Sequence changes in a nanobody directed against a lipoprotein

A lone phenylalanine is the only aromatic residue in the site considered here, on a target that is a lipoprotein or one domain of it. It lies in a loop between a helix and a region of strands, among mostly small or polar neighbours. The binder was a nanobody of 113 residues. All structures and binding effects described below were predicted by computation, and none was measured in a laboratory.

Target sequence: MKKFAVVLSVPLLLSACAYFQKNPDAGEPVTDTTTQRSVNDVVACLTQVATSHNAAFKSTAIPQGQMLDFGDSNIIKVRSDNGATTYRFYAGKRHVNNLWIETAGKTCAP

Starting nanobody sequence: QVQLQESGGGLVQAGGSLRLSCAASGNEDGFDMMGWYRQAPGKEREFVAAINAEGNKYYADSVKGRFTISRDNAKNTVYLQMNSLKPEDTAVYYCASLTRMYWGQGTQVTVSS

Structure prediction before any mutation:
């Protein structure tokens, strides 16, 4: 009698391409600058700018700072680093309504 | 649908204090980033303070050292303690969900000299 074990491999490993939900740390930042403003002042500025564009966002703690998620994989990371603040923008999908995000660092992290 | 209800506004003399409350009802996802804004007559609505779910606090320069934002996550409520009030603080104060971008009805604060 021959017994064959059927291995059910679910092709849902393609859904394990959880990379479609972009890892904020995986890509190259479009903007990578520093400022003498504190993390809190940068985030306060970004909050004001986002509100002026009616843009919702989430703020999540990361080591030494905050990650701001504006949707469509547009991420800003703001961290305290060695007496200054790093500002990194990871560009996602662009729309006419969210182009302001790319230049927000000129205002909020000069 | 989430609703934001402000309370605690009123008339106060310069140098006085008020505490605003913003109670939210309806769902849990709207309370990640919460804020207070104000609008004086003839002016645009301006940022006052914000607080995230972890309790990190952010302030406009005009209110630093005088106003304190806080939250009670168990009650889905955000507070604004306003001390050393000035006539220029006179405005309608709005609570906002910044995660969802919607607003309460506002509460009037009037500071007399």
């Amino acid at each position: 009698m021959k017994k064959f074990a059927v291995v059910l491999s679910v092709p849902l490993l393609l859904s394990a391409c959880a990379y479609f939900q972009k890892n904020p740390d995986a890509g190259e930042p479009v903007t990578d600058t520093t400022t003498q403003r504190s993390v809190n002042d940068v985030v306060a500025c970004l909050t004001q700018v986002a509100t002026s564009h009616n843009a919702a966002f989430k703020s999540t703690a990361i080591p030494q700072g905050q990650m701001l998620d504006f949707g469509d994989s547009n991420i800003i990371k703001v961290r305290s680093d060695n007496g200054a603040t790093t500002y990194r923008f990871y560009a996602g999908k662009r729309h006419v309504n969210n182009l302001w995000i790319e230049t927000a660092g000129k205002t909020c992290a000069p | 649908q989430v609703q934001l209800q402000e309370s605690g506004g009123g008339l106060v003399q310069a140098g006085g204090s008020l505490r605003l409350s913003c109670a939210a009802s309806g769902n849990e996802d709207g309370f990640d980033m919460m804020g207070w804004y104000r609008q004086a007559p003839g002016k645009e609505r301006e940022f006052v303070a914000a607080i995230n779910a972890e309790g990190n606090k952010y302030y406009a320069d005009s209110v630093k050292g005088r106003f304190t934002i806080s939250r009670d996550n168990a009650k889905n409520t955000v507070y604004l303690q306003m001390n050393s009030l000035k006539p220029e603080d006179t405005a309608v104060y709005y609570c906002a969900s910044l995660t969802r971008m919607y607003w309460g009805q506002g509460t009037q604060v009037t500071v007399s000299s």

Residues are numbered sequentially along each chain, without an antibody numbering scheme. In the starting model, the target's helix was met by framework residues Y37, F47, K64 and W103 and by Y58 of CDR2. The target's loop, which includes the phenylalanine F57, was met by M33 of CDR1 and by L98 and M101 of CDR3, while CDR2 also reached A61 and Q66 in the target's strands. Each round altered the nanobody and compared the result with the parent sequence, meaning the best design up to that point.

1. Y58L, in CDR2, was predicted to impair binding severely. The tyrosine had rested against N40, V43 and A44 of the target's helix, whereas the leucine variant could not be placed reliably on the target. Leucine is hydrophobic but shorter and lacks a flat face, so the ring was probably needed to cover this patch of small side chains. The parent sequence was kept.

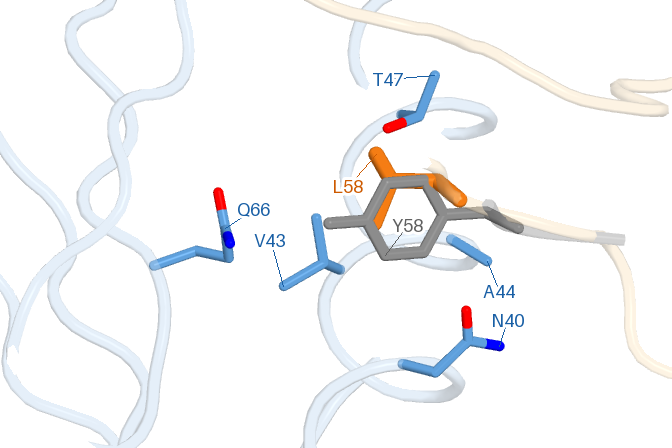
Y58L beside target residues N40, V43, A44, T47 and Q66, with the old side chain in gray, the new one in orange and the target's residues in blue. The close-ups each come from a single predicted structure, whose polar contacts are dashed; the discussion ignores those that don't recur across predictions.

2. M101K, in CDR3, was expected to reduce affinity. Methionine had lain across N54, A55 and A56 of the target's loop. Lysine formed a hydrogen bond to the backbone of N54 and still touched A56, but no longer packed against N54 or A55. The new bond apparently did not repay the loss of nonpolar contact and the cost of bringing a charge to an uncharged surface, and the change was dropped.

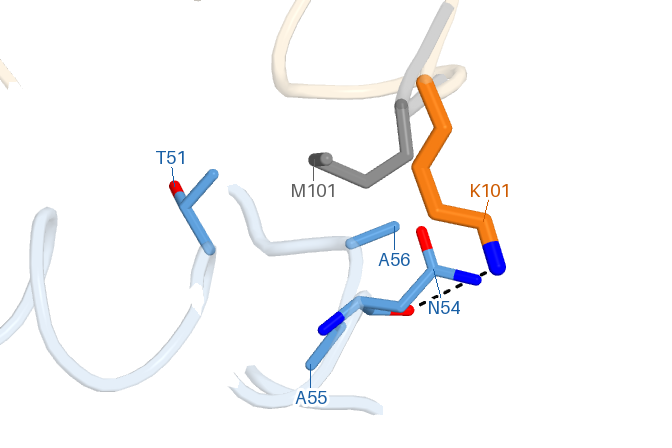
M101K with target residues T51, N54, A55 and A56.

3. With D32Q in CDR1, the nanobody was predicted to bind better. Aspartate had only grazed the target's K58 and S59. Glutamine lay against K58 and formed a hydrogen bond to the backbone of S59, and the binder's N52 also gained a bond to that backbone. A longer, neutral amide that can both donate and accept hydrogen bonds seems to have suited this strand better than a short acid, despite the nearby lysine. This variant became the parent sequence.

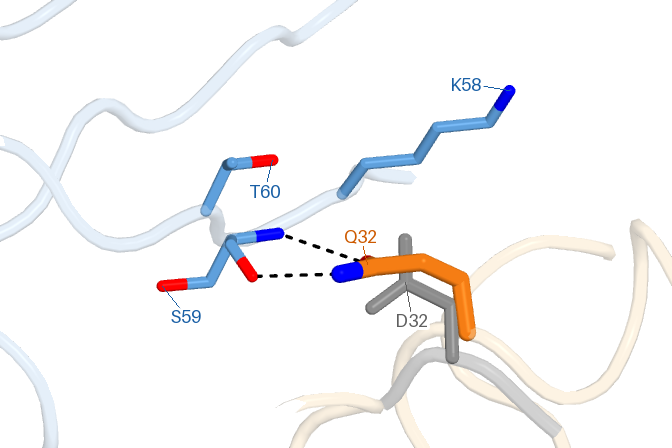
D32Q with target residues K58, S59 and T60.

4. T99S, in CDR3, was predicted to be helpful and was carried forward. Threonine and serine both packed against the target's K58, so the contacts did not account for the gain. Removing a methyl group may have let the loop settle more easily, but this remained conjecture.

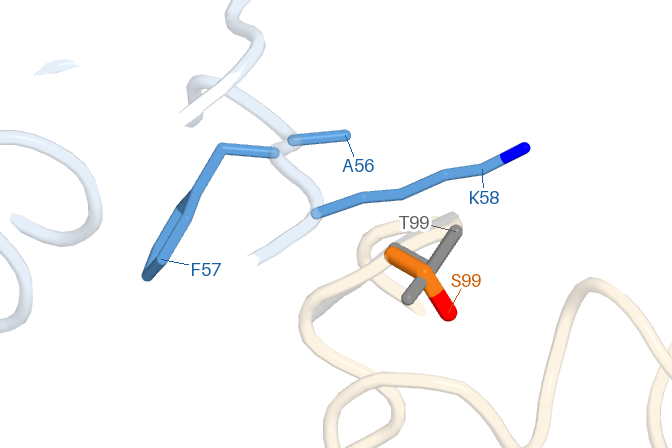
T99S with target residues A56, F57 and K58.

5. Y58H was predicted to be very harmful. In the current parent, the CDR2 tyrosine covered the target's N40, V43 and A44 and also formed a hydrogen bond to Q66. Histidine held on to N40 and V43 but lost both A44 and the bond to Q66. Aromatic character alone was evidently insufficient, perhaps because the imidazole ring is too small and polar for this patch. Tyrosine was retained.

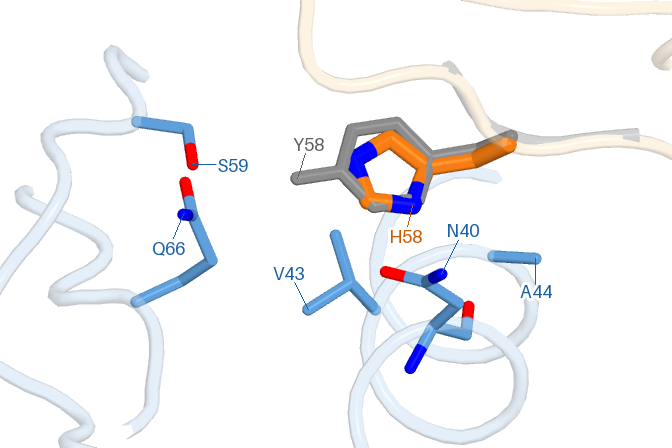
Y58H with target residues N40, V43, A44, S59 and Q66.

6. A large loss of affinity was expected from N52I, in CDR2. Asparagine had linked the backbone of the target's S59 and the side chain of Q66 through hydrogen bonds, and with isoleucine no dependable binding arrangement emerged. A branched hydrocarbon cannot make these bonds and would probably leave the target's polar groups covered but unpaired. The change was rejected.

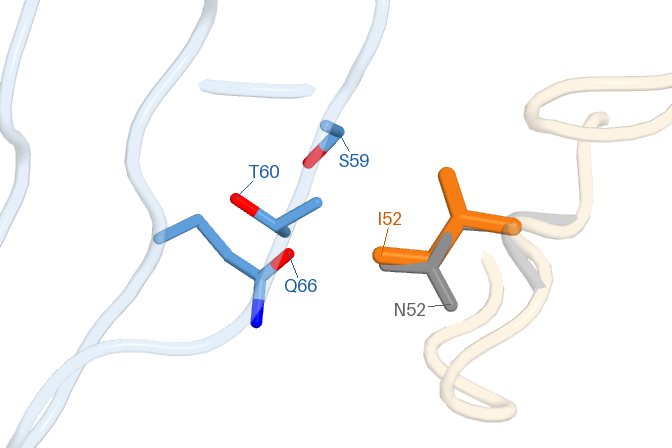
N52I, superimposed on the parent's pose, with target residues S59, T60 and Q66.

7. The CDR3 variant L98M was predicted to bind far worse and was set aside. The main chain at this position formed a hydrogen bond to the main chain of the target's F57 both before and after the change, and methionine added a contact with T47. The contacts therefore gave no explanation. Leucine may have helped hold CDR3 in shape in a way that the longer, more flexible methionine could not.

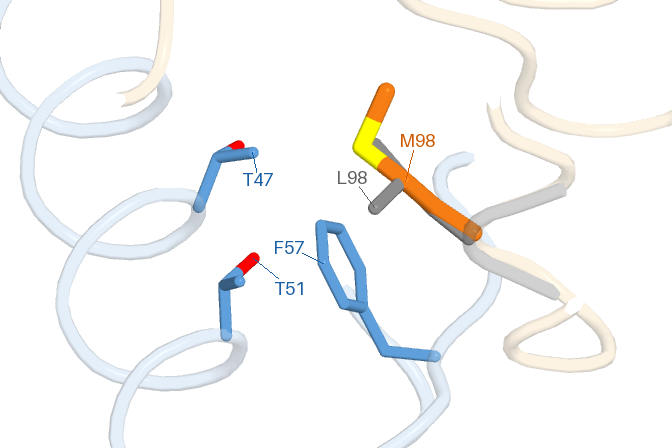
L98M with target residues T47, T51 and F57.

8. Y58F was predicted to improve binding. Phenylalanine preserved the packing on the target's N40, V43 and A44, and it lay against Q66 where tyrosine had formed a hydrogen bond. The binder's N56 also came to pack on Q66. The hydroxyl group was thus dispensable in the model, and its removal may have let the six-membered ring and its neighbours sit more closely around Q66. F58 entered the parent sequence.

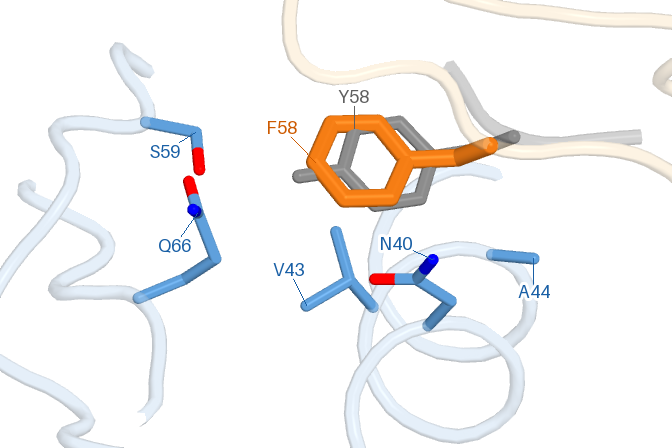
Y58F with target residues N40, V43, A44, S59 and Q66.

9. F58L was expected to reduce affinity sharply. The phenylalanine had spanned the target's N40, V43, A44 and Q66, and leucine again left the nanobody without a convincing position on the target. This agreed with round 1 and suggested that the earlier loss had come from removing the ring rather than the hydroxyl. Phenylalanine stayed.

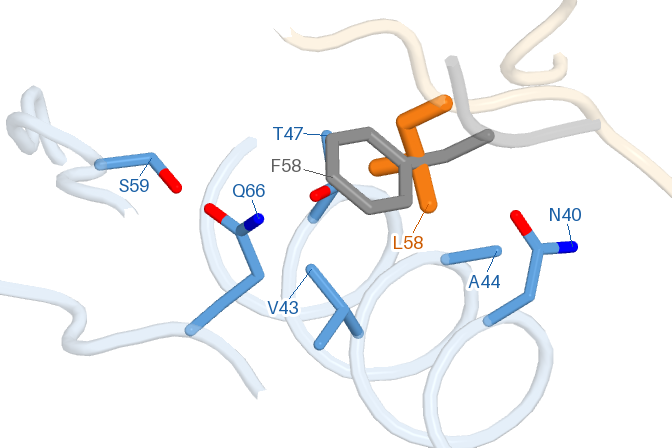
F58L with target residues N40, V43, A44, T47, S59 and Q66.

10. K57A in CDR2 and S99T in CDR3 were together predicted to be harmless, though of no clear benefit. Lysine and alanine alike only brushed the target's N40. Serine 99 now made just glancing contact with the target's A56, F57 and K58, while threonine packed on K58. Since this pair reversed the change of round 4 without an evident penalty, either the preference for serine depended on context or K57A offset its loss. Neither change was adopted.

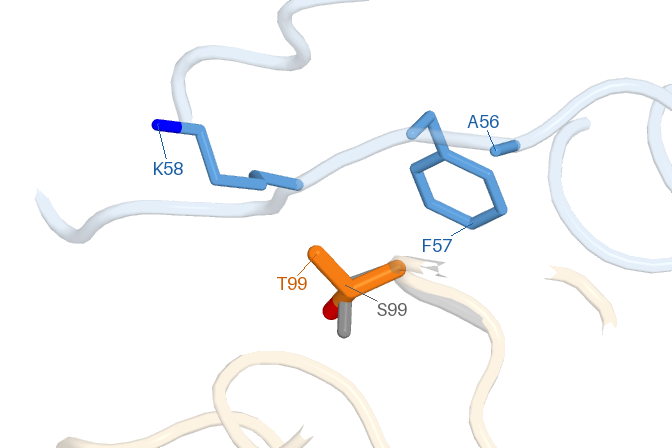
S99T with target residues A56, F57 and K58.

11. M33F, in CDR1, was predicted to leave binding about the same. Phenylalanine kept methionine's contacts with the target's F57 and S59 and added K58, but the binder's E54 lost its hydrogen bond to the backbone of the target's A61. The position appeared to accept either large hydrophobic side chain, with gain and loss possibly cancelling. The parent sequence kept methionine.

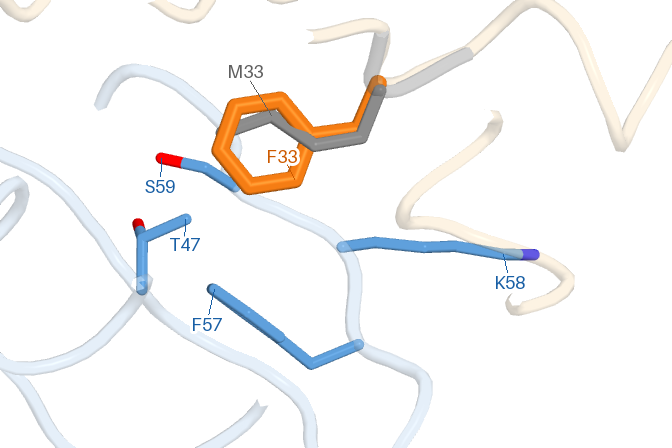
M33F with target residues T47, F57, K58 and S59.

12. With M101I, the nanobody was predicted to bind worse. In this parent, the CDR3 methionine reached the target's T51 as well as N54, A55 and A56. Isoleucine kept the loop contacts but fell short of T51 on the helix. Taken with round 2, this suggested that the position needed a side chain that was both long and nonpolar, since lysine offered only the length and isoleucine only the hydrophobicity. The change was not kept.

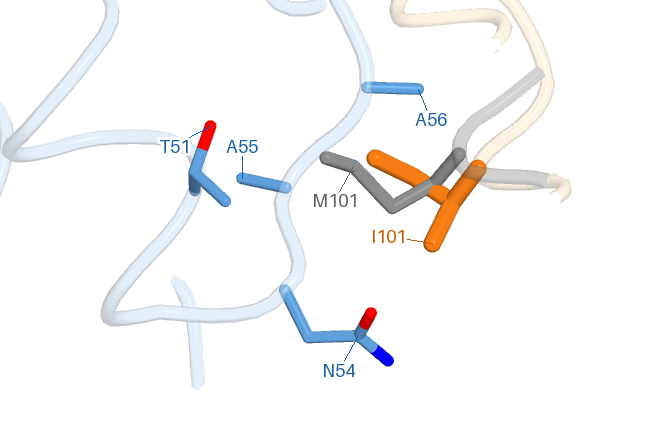
M101I with target residues T51, N54, A55 and A56.

13. Little change in affinity was expected when N56S in CDR2 was combined with R100I in CDR3. Serine maintained the hydrogen bond to the target's Q66 but lost asparagine's packing against it. At position 100, arginine and isoleucine each lay at the very edge of contact with the target's A56. A smaller polar partner for Q66 thus seemed tolerable, at least in this combination, and the parent sequence stood.

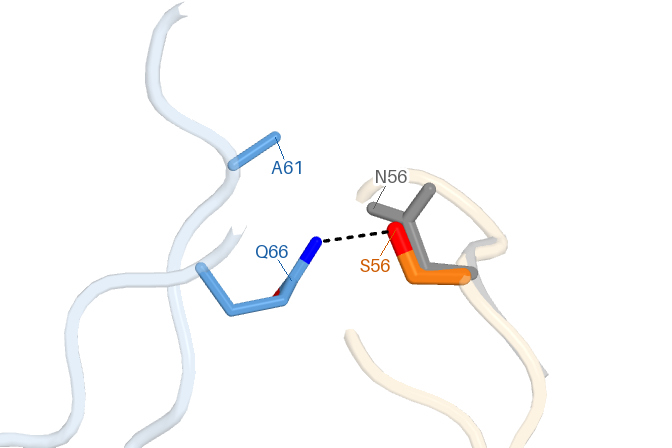
N56S with target residues A61 and Q66.

14. The pairing of N52M in CDR2 with L98F in CDR3 was predicted to impair binding greatly. In the parent, N52 packed on the target's S59 and bonded to its backbone and to Q66, while L98 made the main-chain bond with F57. The variant yielded no trustworthy model of the complex and was discarded. Methionine lacks the amide of N52, and phenylalanine may have crowded CDR3. Either could have been responsible, as other substitutions at each position had already fared badly on their own.

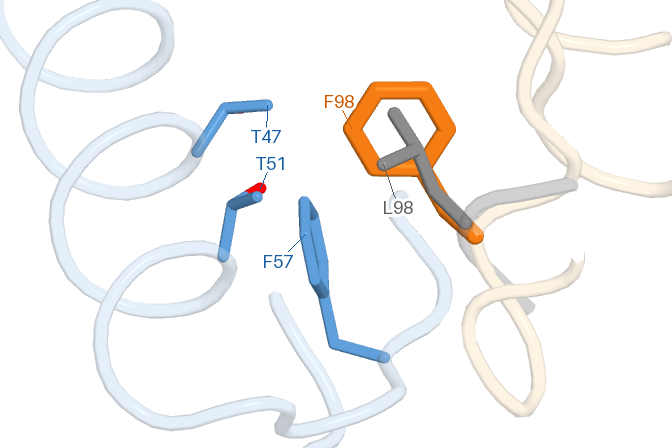
L98F, superimposed on the parent's pose, with target residues T47, T51 and F57.

15. F58V was predicted to be strongly harmful. Valine still touched the target's V43 and A44 but could not reach N40 or Q66. The effect spread through CDR2, where N52 and N56 lost their hydrogen bonds to Q66 and N56 also lost its packing there. The ring therefore seemed to support the polar contacts around Q66 as well as covering the helix, and it was retained.

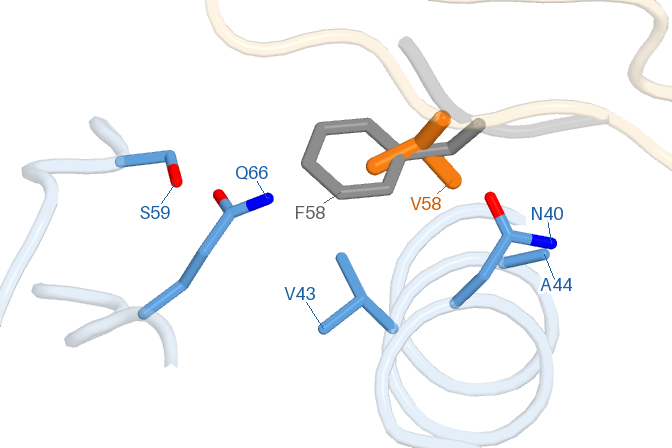
F58V with target residues N40, V43, A44, S59 and Q66.

16. F31L in CDR1 and A53W in CDR2 were jointly expected to enhance affinity, and both passed into the parent sequence. Neither position made lasting contact with the target before or after, and the only difference noted was that the binder's N52 ceased to pack on the target's S59. The contacts thus left the gain unexplained. An effect on the shape of the two loops was possible, but neither change could be credited separately.

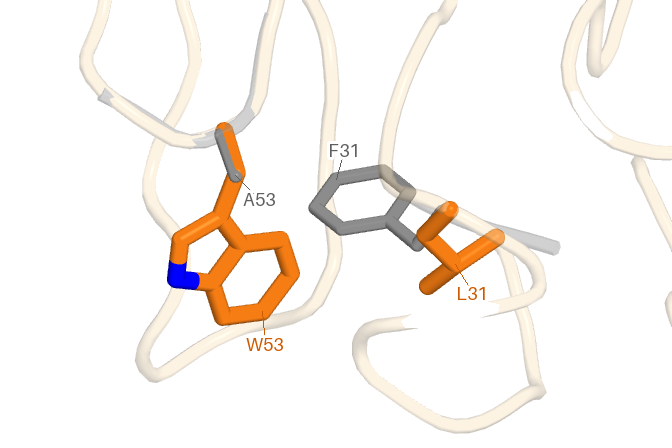
F31L and A53W, with no target residue near enough to be drawn.

17. Y59F, in CDR2, was predicted to be essentially neutral. Both rings made only marginal contact with the target's A44, so the hydroxyl presumably had little part in the interface. The parent sequence was unchanged.

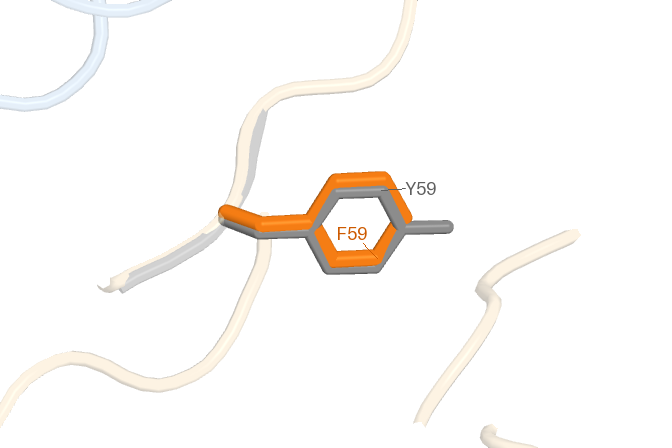
Y59F, with no target residue near enough to be drawn.

18. The CDR2 variant A50L was predicted to bind much worse. Alanine had scarcely touched the target's T47, and leucine came only loosely against V43, T47 and F57. Elsewhere, the binder's M33 gained contact with the target's K58, and the main chain of its Y59 bonded to N40. However, Q32 lost both its packing on the target's K58 and its bond to the S59 backbone. The added bulk probably shifted the nanobody without making a close fit of its own, and alanine was kept.

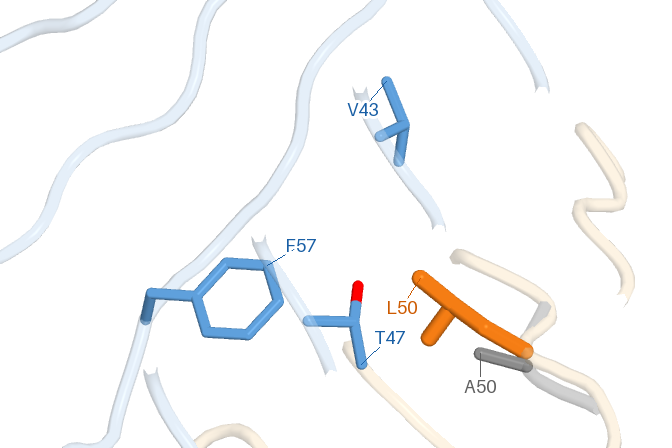
A50L with target residues V43, T47 and F57.

The best design overall was the one from round 16, which carried F31L, D32Q, A53W, Y58F and T99S. It was predicted to bind far better than the starting nanobody, and its interface was modelled with confidence.

Final nanobody sequence: QVQLQESGGGLVQAGGSLRLSCAASGNEDGLQMMGWYRQAPGKEREFVAAINWEGNKFYADSVKGRFTISRDNAKNTVYLQMNSLKPEDTAVYYCASLSRMYWGQGTQVTVSS

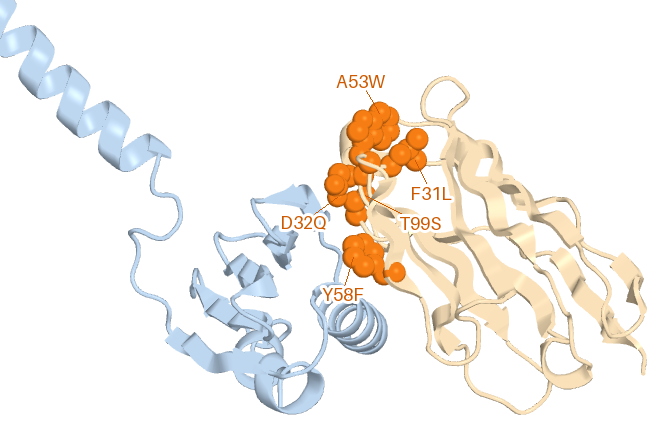
The whole final complex, with the target in pale blue, the binder in pale orange and the side chains that differ from the start as orange spheres.

Several features of the final model were never tested directly. The binder's Y37 formed a hydrogen bond to the target's T51, W103 packed on the same residue, and F47 covered A44, T47 and Q48. Salt bridges joined the binder's D29 to the target's K58 and the binder's K64 to the target's D41, although the binder's D61 placed a like charge close to D41.

For this target, the predictions favored a six-membered aromatic ring at binder position 58, preferably phenylalanine, lying across the target's N40, V43, A44 and Q66. Along the target's strands they favored neutral amides, with Q32 bonding to the S59 backbone and N52 bridging that backbone and Q66, assisted by a small polar residue at binder position 56. Against the target's loop they favored a long, uncharged methionine at 101, leucine at 98 with its main chain paired to F57, and methionine or phenylalanine at 33. Serine at 99 had less certain support, and L31 and W53 were favored only as a pair. The predictions argued against smaller side chains at 58, hydrophobic replacements at 52, charge or branching at 101, methionine at 98 and added bulk at 50, even where such a change brought a new contact with the target.